Designing a minibinder for a protein containing DUF1703

Target, a protein containing DUF1703 (possibly a single domain of it): MMQRFVNHTDLPRLFSDYWELYISQLPEAIFSQVNENFYRTTFFELCSRHISKWFTWNMERSYPKGRTDLEFVGKYNEKHAGLRIVIEFKYFSNTKFKAFKCKTDDFHLQENDALQLKKYIADIKKEWPRATIEPYLIYCFGNQGFKIFSIV

Starting binder: MANEFIRLLRKVRRILEAHDESDDDDDDEAEERVERGLRSVLREFKKLFKKAGGPASRAEKFVGFAQAF

This is the structural model for those sequences.
Amino acid sequence: MMQRFVNHTDLPRLFSDYWELYISQLPEAIFSQVNENFYRTTFFELCSRHISKWFTWNMERSYPKGRTDLEFVGKYNEKHAGLRIVIEFKYFSNTKFKAFKCKTDDFHLQENDALQLKKYIADIKKEWPRATIEPYLIYCFGNQGFKIFSIV
Amino acid sequence: MANEFIRLLRKVRRILEAHDESDDDDDDEAEERVERGLRSVLREFKKLFKKAGGPASRAEKFVGFAQAF
């Protein structure tokens, strides 16, 4: 699965594999203690050693308008030079998700979250005007599910 | 308990990274170090899964997927 990502950079599929193989396998008791950092960090720890030849990464990097959660940055003179995959995580507890009274598939992109990520994208473009940016917003709903949006 | 999963997963990554950098097929001692390290981490995962109310056998799958991911 990591070799496919290195070849085609399909982040949504990689995150889906991560969810199915790891998050869905964890005992329920774990999820009373998780937050955004759990998903961000475990996802990073599983990916990092495989992608390190082609990518560097930033966690919680500061920009004038805020801080990004996770970035994978294609290394100079490697196959993905110029690519920035920008990943923003949002977390809702199992209790909060149930209060939404909707299925994971019915969850809609929240406009304020999209606007926040678009501000980070603008800052990245200002600093690296020729970068190709692939921005994703990932909602994690306890252990019930996730939804990924590709942000334009 | 969530932090313990993160710490153990980080240990798996570090063990496998050290081995990948060795890149010597003829090094039986390096292979044994990896096996010892992973076996130690597996024991810690088994304890954690039991504490969380999960089956210890799932810990073996979990470490196996971390190697293959």
């Amino acid at each position: 699965m990591m070799q496919r990502f290195v070849n085609h950079t399909d982040l949504p599929r990689l995150f889906s594999d991560y969810w199915e193989l790891y998050i869905s396998q964890l005992p329920e008791a774990i999820f009373s203690q998780v937050n955004e950092n759990f998903y961000r960090t475990t996802f990073f720890e599983l990916c990092s050693r495989h992608i390190s030849k082609w990518f560097t990464w930033n966690m919680e990097r500061s920009y004038p308008k805020g801080r990004t959660d996770l970035e994978f940055v294609g290394k100079y003179n490697e196959k993905h030079a110029g690519l920035r995959i920008v990943i923003e995580f949002k977390y809702f507890s199992n209790t909060k998700f149930k209060a939404f009274k909707c299925k994971t598939d019915d969850f809609h992109l929240q406009e304020n979250d999209a606007l926040q990520l678009k501000k980070y994208i603008a800052d990245i473009k200002k600093e690296w005007p020729r970068a190709t940016i692939e921005p994703y917003l990932i909602y994690c709903f306890g252990n019930q599910g996730f939804k990924i949006f590709s942000i334009v | 308990m969530a932090n313990e999963f993160i710490r153990l997963l980080r240990k798996v990554r570090r063990i496998l990274e050290a081995h990948d950098e060795s890149d010597d097929d003829d090094d039986d001692e390096a292979e044994e170090r990896v096996e010892r390290g992973l076996r130690s981490v597996l024991r810690e995962f088994k304890k954690l899964f039991k504490k969380a109310g999960g089956p210890a056998s799932r810990a073996e799958k979990f470490v196996g997927f971390a190697q293959a991911f």

All structures and binding effects here are computational predictions, with no experimental measurements behind them.

Would the binder replacement V63F disrupt binding to the target? No, predicted binding looks undisturbed. Position 63 lies in the binder's third helix, and neither valine nor the larger phenylalanine keeps a steady contact with the target. The starting design remains the reference, the best design so far, on which each new one is built.

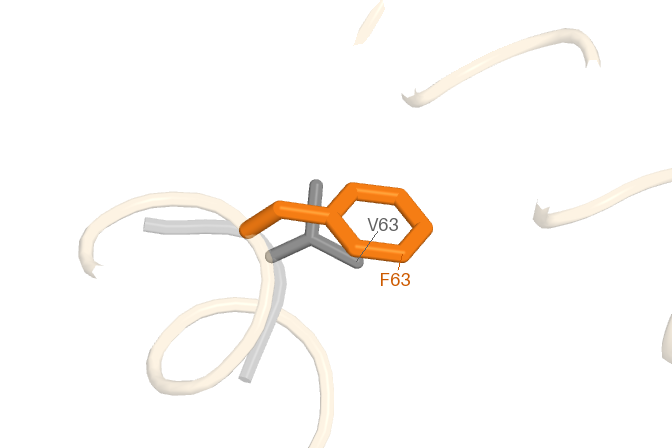
The binder's V63F, with the old side chain gray and the new one orange; target residues, blue in these close-ups, are too distant to appear here. Throughout, dashed lines are the polar contacts of just the one model drawn; the text follows the consensus of the predictions, so the two can differ.

After R13D, does binding go down? Yes, it is predicted to go down. R13, in the binder's first helix, lies against the target's E45 and forms a salt bridge with it. Aspartate puts a negative charge near that acidic residue, which probably explains why the design no longer settles into a reliable position. R13 stays.

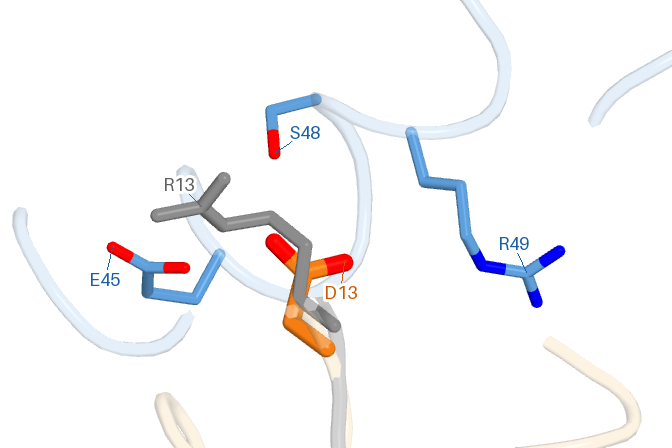
R13D with the target's E45, S48 and R49.

Up, down or flat: how do A2L, I6L and A66N together affect binding? Sharply down, by prediction. In the binder's first helix, A2 fits against the target's Q33 and F38, and I6 against its F38 and T41. In the third helix, the backbone of A66 hydrogen-bonds to the target's Y22. The new design has no dependable placement. Extra bulk or altered branching may spoil a close fit, but no single replacement can be blamed, and none is kept.

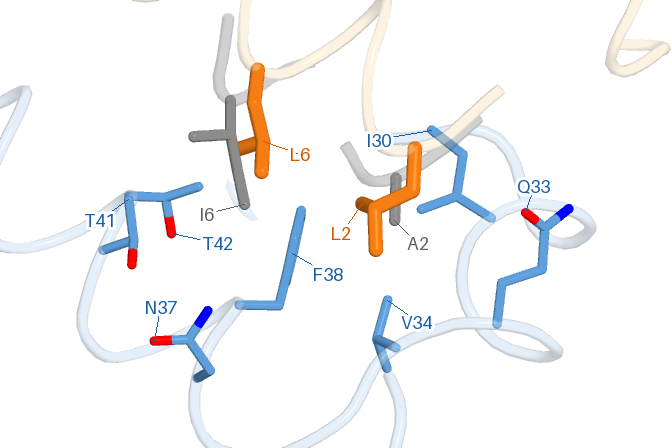
A2L and I6L with the target's Q33, F38, T41 and their neighbors.

Would R10W, E17D and A66M disrupt binding? Yes, predicted binding weakens. In the binder's first helix, tryptophan at 10 touches the target's T41 and hydrogen-bonds to its E45, but cannot reproduce arginine's salt bridge there. The shorter D17 hardly reaches the target's R49, which E17 rests against. The binder's M66 meets the target's L46, while its Q67 loses a backbone hydrogen bond to R49. The new contacts apparently fail to repay these losses, and the reference stands.

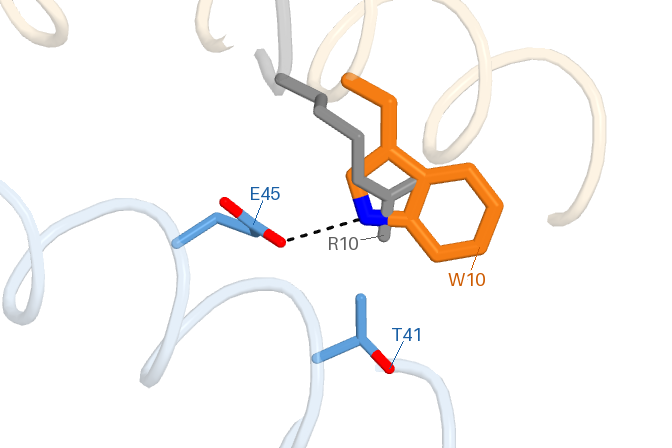
R10W with the target's T41 and E45.

Does binding fall after F62H? No, it is predicted to rise instead. Both rings, in the binder's third helix, sit against the target's Y22 and L26, and the binder's nearby F65 now also reaches the target's M1 and L46. Histidine is smaller and more polar, which may suit a spot beside a tyrosine hydroxyl, though its own contacts do not explain the gain. This design becomes the reference.

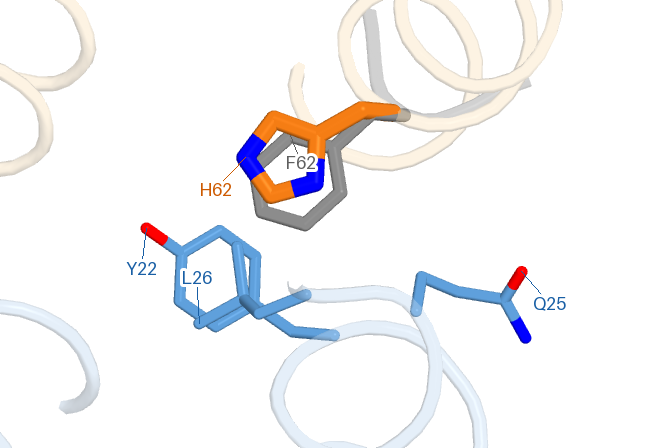
F62H with the target's Y22, Q25 and L26.

Is binding up, down or flat with L9Y and A66M? Far down in the prediction. The binder's L9 nestles among the target's Y22, T42, E45 and L46, whereas its A66 only grazes the target's L46 and H50. The new design finds no convincing position. Since an earlier design with A66M still docked, crowding by the bulky tyrosine is the likelier cause, though it is not tested alone. Both are dropped.

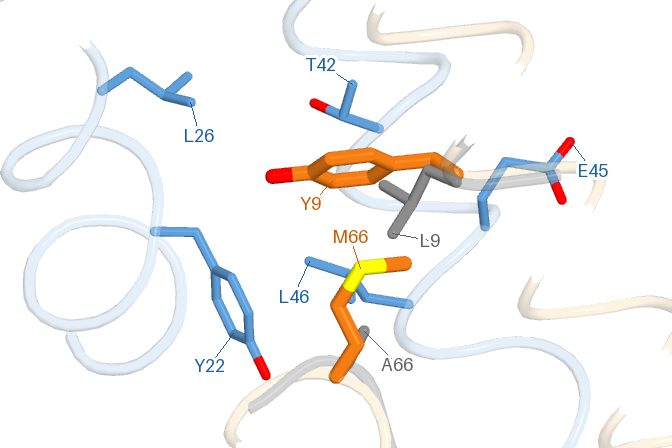
L9Y and A66M with the target's Y22, L26, T42, E45 and L46.

Would R43K, H62F and Q67K harm binding? Yes, predicted binding suffers. Position 43, in the binder's second helix, has no lasting target contact either way, and K67 keeps the backbone hydrogen bond that Q67 makes to the target's R49. F62 touches the target's Y22, Q25 and L26, but the binder's F65 loses its hold on the target's M1, Y22 and L46. Undoing F62H plausibly accounts for the decline, although the lysines could contribute. The reference is unchanged.

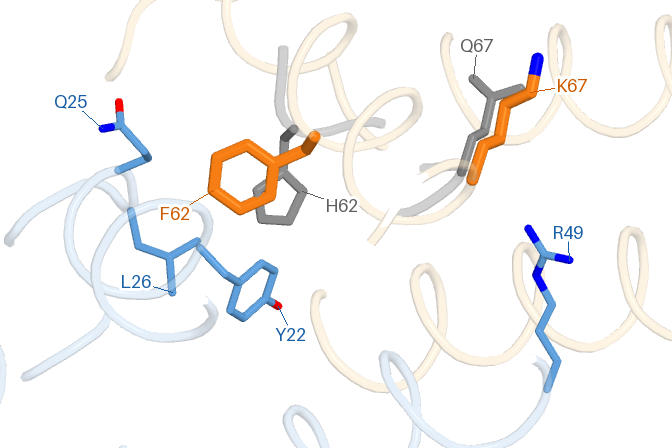
H62F and Q67K with the target's Y22, Q25, L26 and R49.

After D20E, G54A and F65I, does binding go down? No, it is expected to go up. The longer E20 keeps the salt bridge to the target's R49 and also lies against it. A54, in a binder loop, rests on the target's P27, which glycine only brushes. I65 sits on the target's L21 and Q25, giving up phenylalanine's contacts with its M1, Y22 and L46, and the binder's H62 gains a hydrogen bond to Y22. The credit cannot be divided, and all three enter the reference.

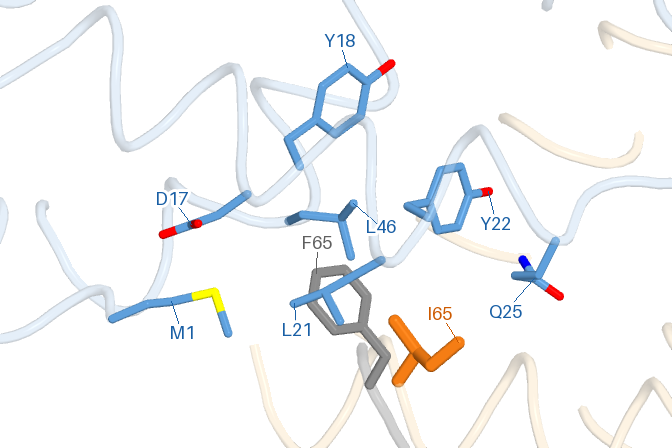
F65I with the target's L21, Y22, Q25 and their neighbors.

Up, down or flat: what does H62F do on its own? Predicted binding goes down. The binder's H62 now hydrogen-bonds to the target's Y22 and Q25. Phenylalanine touches both and adds the target's L26, but its ring has no nitrogen to make those bonds, and the binder's I65 slips off Q25. This suggests that polar contacts are worth more here than extra nonpolar surface. H62 stays.

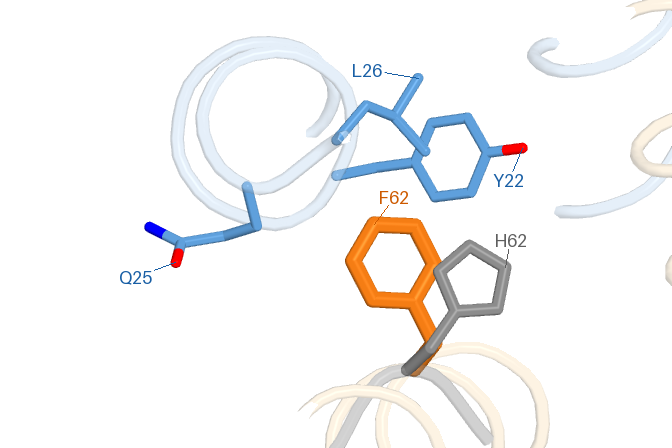
H62F with the target's Y22, Q25 and L26.

Would L9M, E20Q and A54F disrupt binding? Yes, severely, according to the prediction. M9 keeps leucine's contacts with the target's Y22 and L46 but loses those with its T42 and E45. Neutral Q20 trades the salt bridge with the target's R49 for a hydrogen bond to its backbone. F54 meets the target's P27, just as alanine does. A poorer fit at 9, the lost charge and the added bulk could each matter, and none is carried forward.

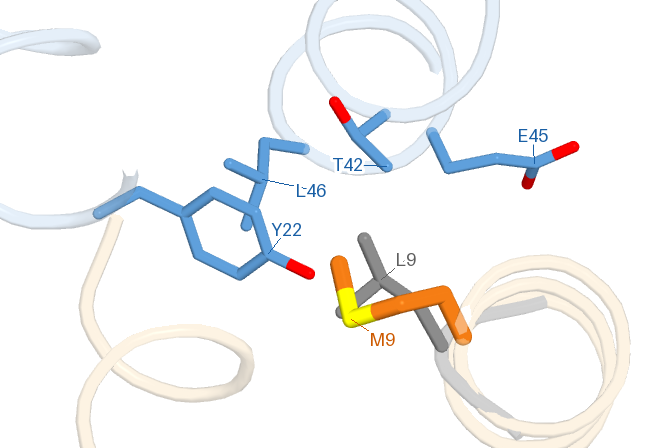
L9M with the target's Y22, T42, E45 and L46.

Does binding drop after A2L, L9I and F49L? Yes, the predicted drop is large. In the reference, the binder's A2 is tucked against the target's Q33, V34 and F38, its L9 fills the site beside Y22 and L46, and its F49, in the second helix, covers P27. The new design cannot be placed with confidence. All three side chains remain nonpolar, so size and shape probably matter, though the individual effects are unknown. The reference stands.

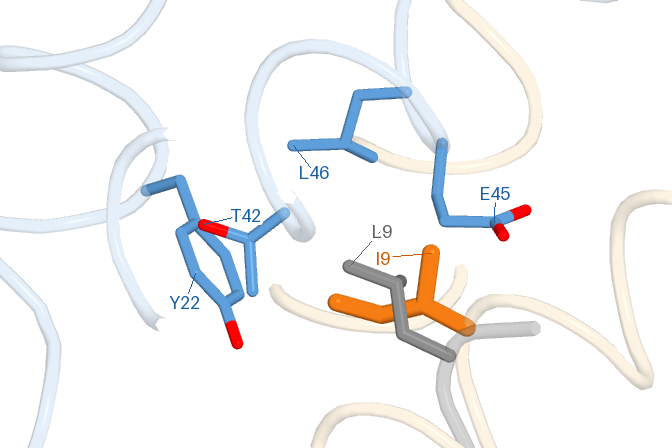
L9I with the target's Y22, T42, E45 and L46.

Is binding up, down or flat with F49V? Down, as modelled. Valine scarcely reaches the target's P27, whereas phenylalanine offers the kind of aromatic face that proline packs well against. The binder's R58 also loses its hydrogen bond to the backbone of the target's Q25, and its H62 comes away from the target's Y22. The large ring seems to help seat the third helix as well, and F49 is retained.

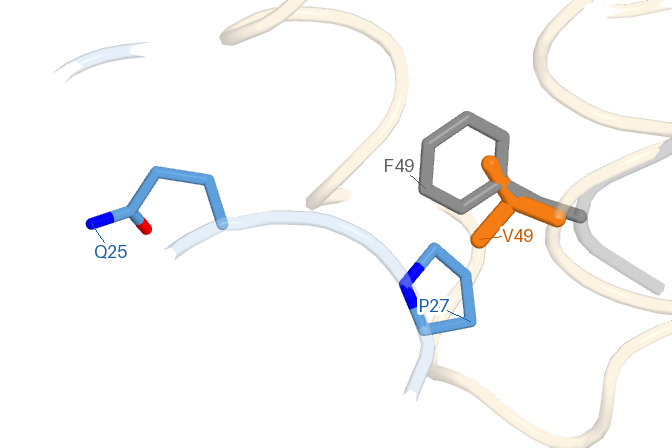
F49V with the target's Q25 and P27.

Would I65M weaken binding? Yes, it is predicted to. Methionine still touches the target's L21 but loses isoleucine's contact with its Q25. A compact, branched side chain may fit this patch better than a long, flexible one. I65 stays.

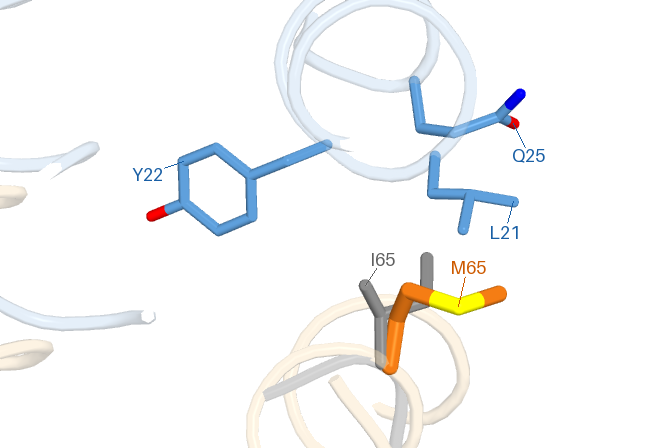
I65M with the target's L21, Y22 and Q25.

After I6D, R10N and Q67I, does binding go down? Yes, steeply in the prediction. Aspartate brings a charge to where the binder's I6 packs against the target's F38 and T41, and asparagine cannot replace R10's salt bridge with the target's E45. The binder's Q67 binds the target's R49 through its backbone, so that side chain may matter less. The design has no trustworthy placement to help separate these effects, and all three are discarded.

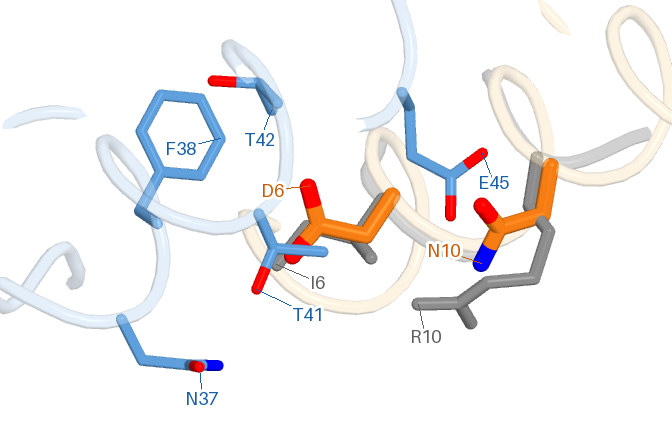
I6D and R10N, laid onto the reference's pose, with the target's F38, T41, E45 and their neighbors.

Up, down or flat: how does R13K affect binding? Predicted binding is flat. Lysine preserves the packing and salt bridge with the target's E45 and adds a hydrogen bond to its S48. Set beside R13D, this suggests that positive charge matters more than which residue supplies it. The reference keeps R13.

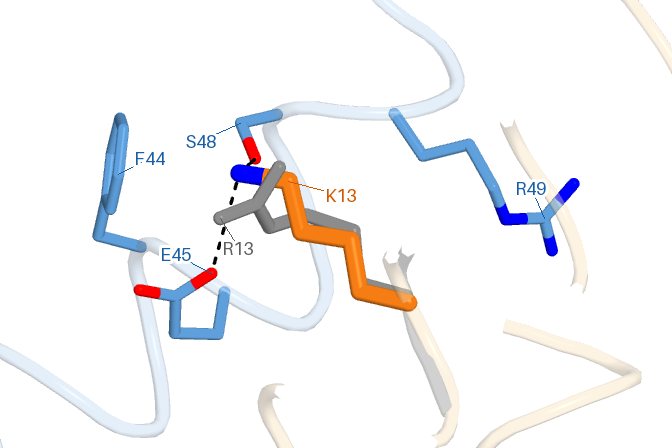
R13K with the target's F44, E45, S48 and R49.

Would F45L disrupt binding? No, it enhances predicted binding. Neither residue at this position in the binder's second helix holds a steady target contact, and the binder's A2 even loses touch with the target's V34. The contacts do not explain the gain, which might come from packing within the binder. L45 joins the reference.

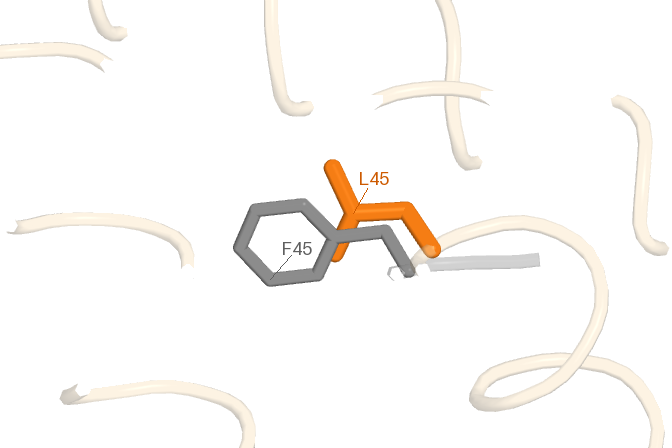
F45L, with no target residue near enough to draw.

Does binding decline after I15L and S22A? No, it is predicted to improve. Both positions lie in the binder's first helix, without steady target contact before or after. Leucine and alanine generally favor helices more than isoleucine and serine do, so a steadier helix is a possible reason. Neither is tested alone, and both pass into the reference.

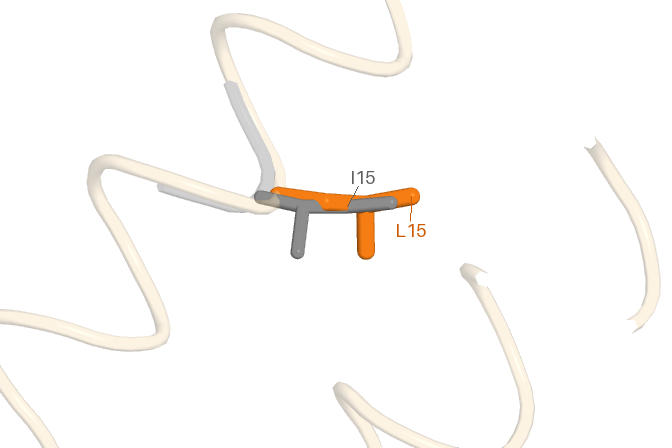
I15L, with no target residue close enough to show.

Is binding up, down or flat with E20D? Flat, by prediction. In the current reference, the binder's E20 merely grazes the target's K53. Aspartate restores a salt bridge to the target's R49 without a clear benefit, perhaps because pairing charges at an exposed edge gains little. E20 remains.

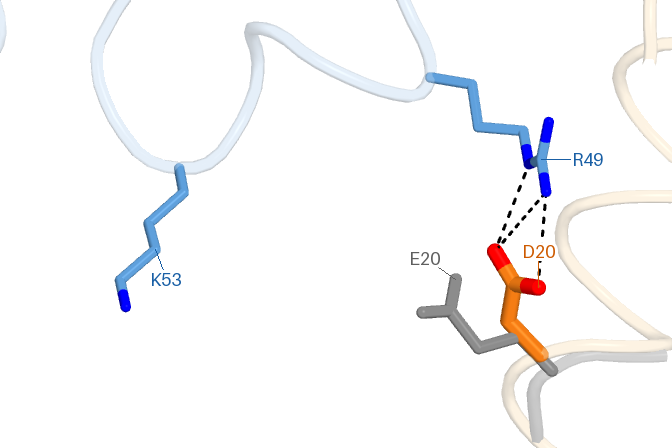
E20D with the target's R49 and K53.

Would F5V, E20D and D26G disrupt binding? No, predicted binding stays about level. In the binder's first helix, V5 keeps phenylalanine's contact with the target's I30, loses its L26 and P27, and picks up its F38. D20 again pairs with the target's R49, and binder loop position 26 stays clear of the target. The binder's M1, A2 and K61 gain contacts that may offset the losses. The reference is kept.

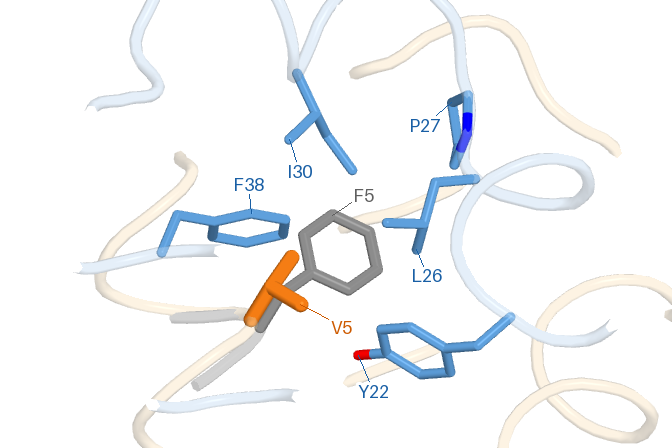
F5V with the target's Y22, L26, P27, I30 and F38.

The best design overall carries I15L, D20E, S22A, F45L, G54A, F62H and F65I. It is predicted to bind far better than the starting design, with a confidently modelled interface.

Final binder: MANEFIRLLRKVRRLLEAHEEADDDDDDEAEERVERGLRSVLRELKKLFKKAGAPASRAEKHVGIAQAF

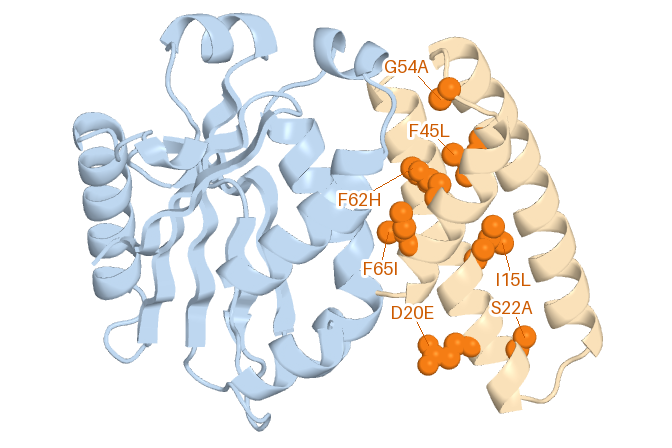
The whole final complex, with the target pale blue, the binder pale orange and the side chains that differ from the start as orange spheres.

What does this target want from a binder? Along the binder's first helix, the predictions favor a close nonpolar fit: small A2 by the target's Q33 and F38, I6 by its F38 and T41, and L9 among its Y22, T42, E45 and L46. Every design that alters these positions fares much worse, though always with several replacements at once. The target's E45 calls for positive charge, supplied by the binder's R10 and by arginine or lysine at 13. At binder position 20, near the target's R49, either acidic residue serves.

Elsewhere, the predictions favor the binder's aromatic F49 on the target's P27, with A54 alongside, H62 hydrogen-bonding to the target's Y22 and Q25, and branched I65 against its L21 and Q25. The binder's F69, never varied, rests against the target's M1, M2, Y18, L46 and C47. Positions away from the interface matter too, with L45 and the pair L15 and A22 preferred.

The predictions argue against an acid at binder position 13, a small valine at 49, phenylalanine at 62 and methionine at 65. With less certainty, they also discourage enlarging A2, reshaping I6 or L9, and removing the charge of R10.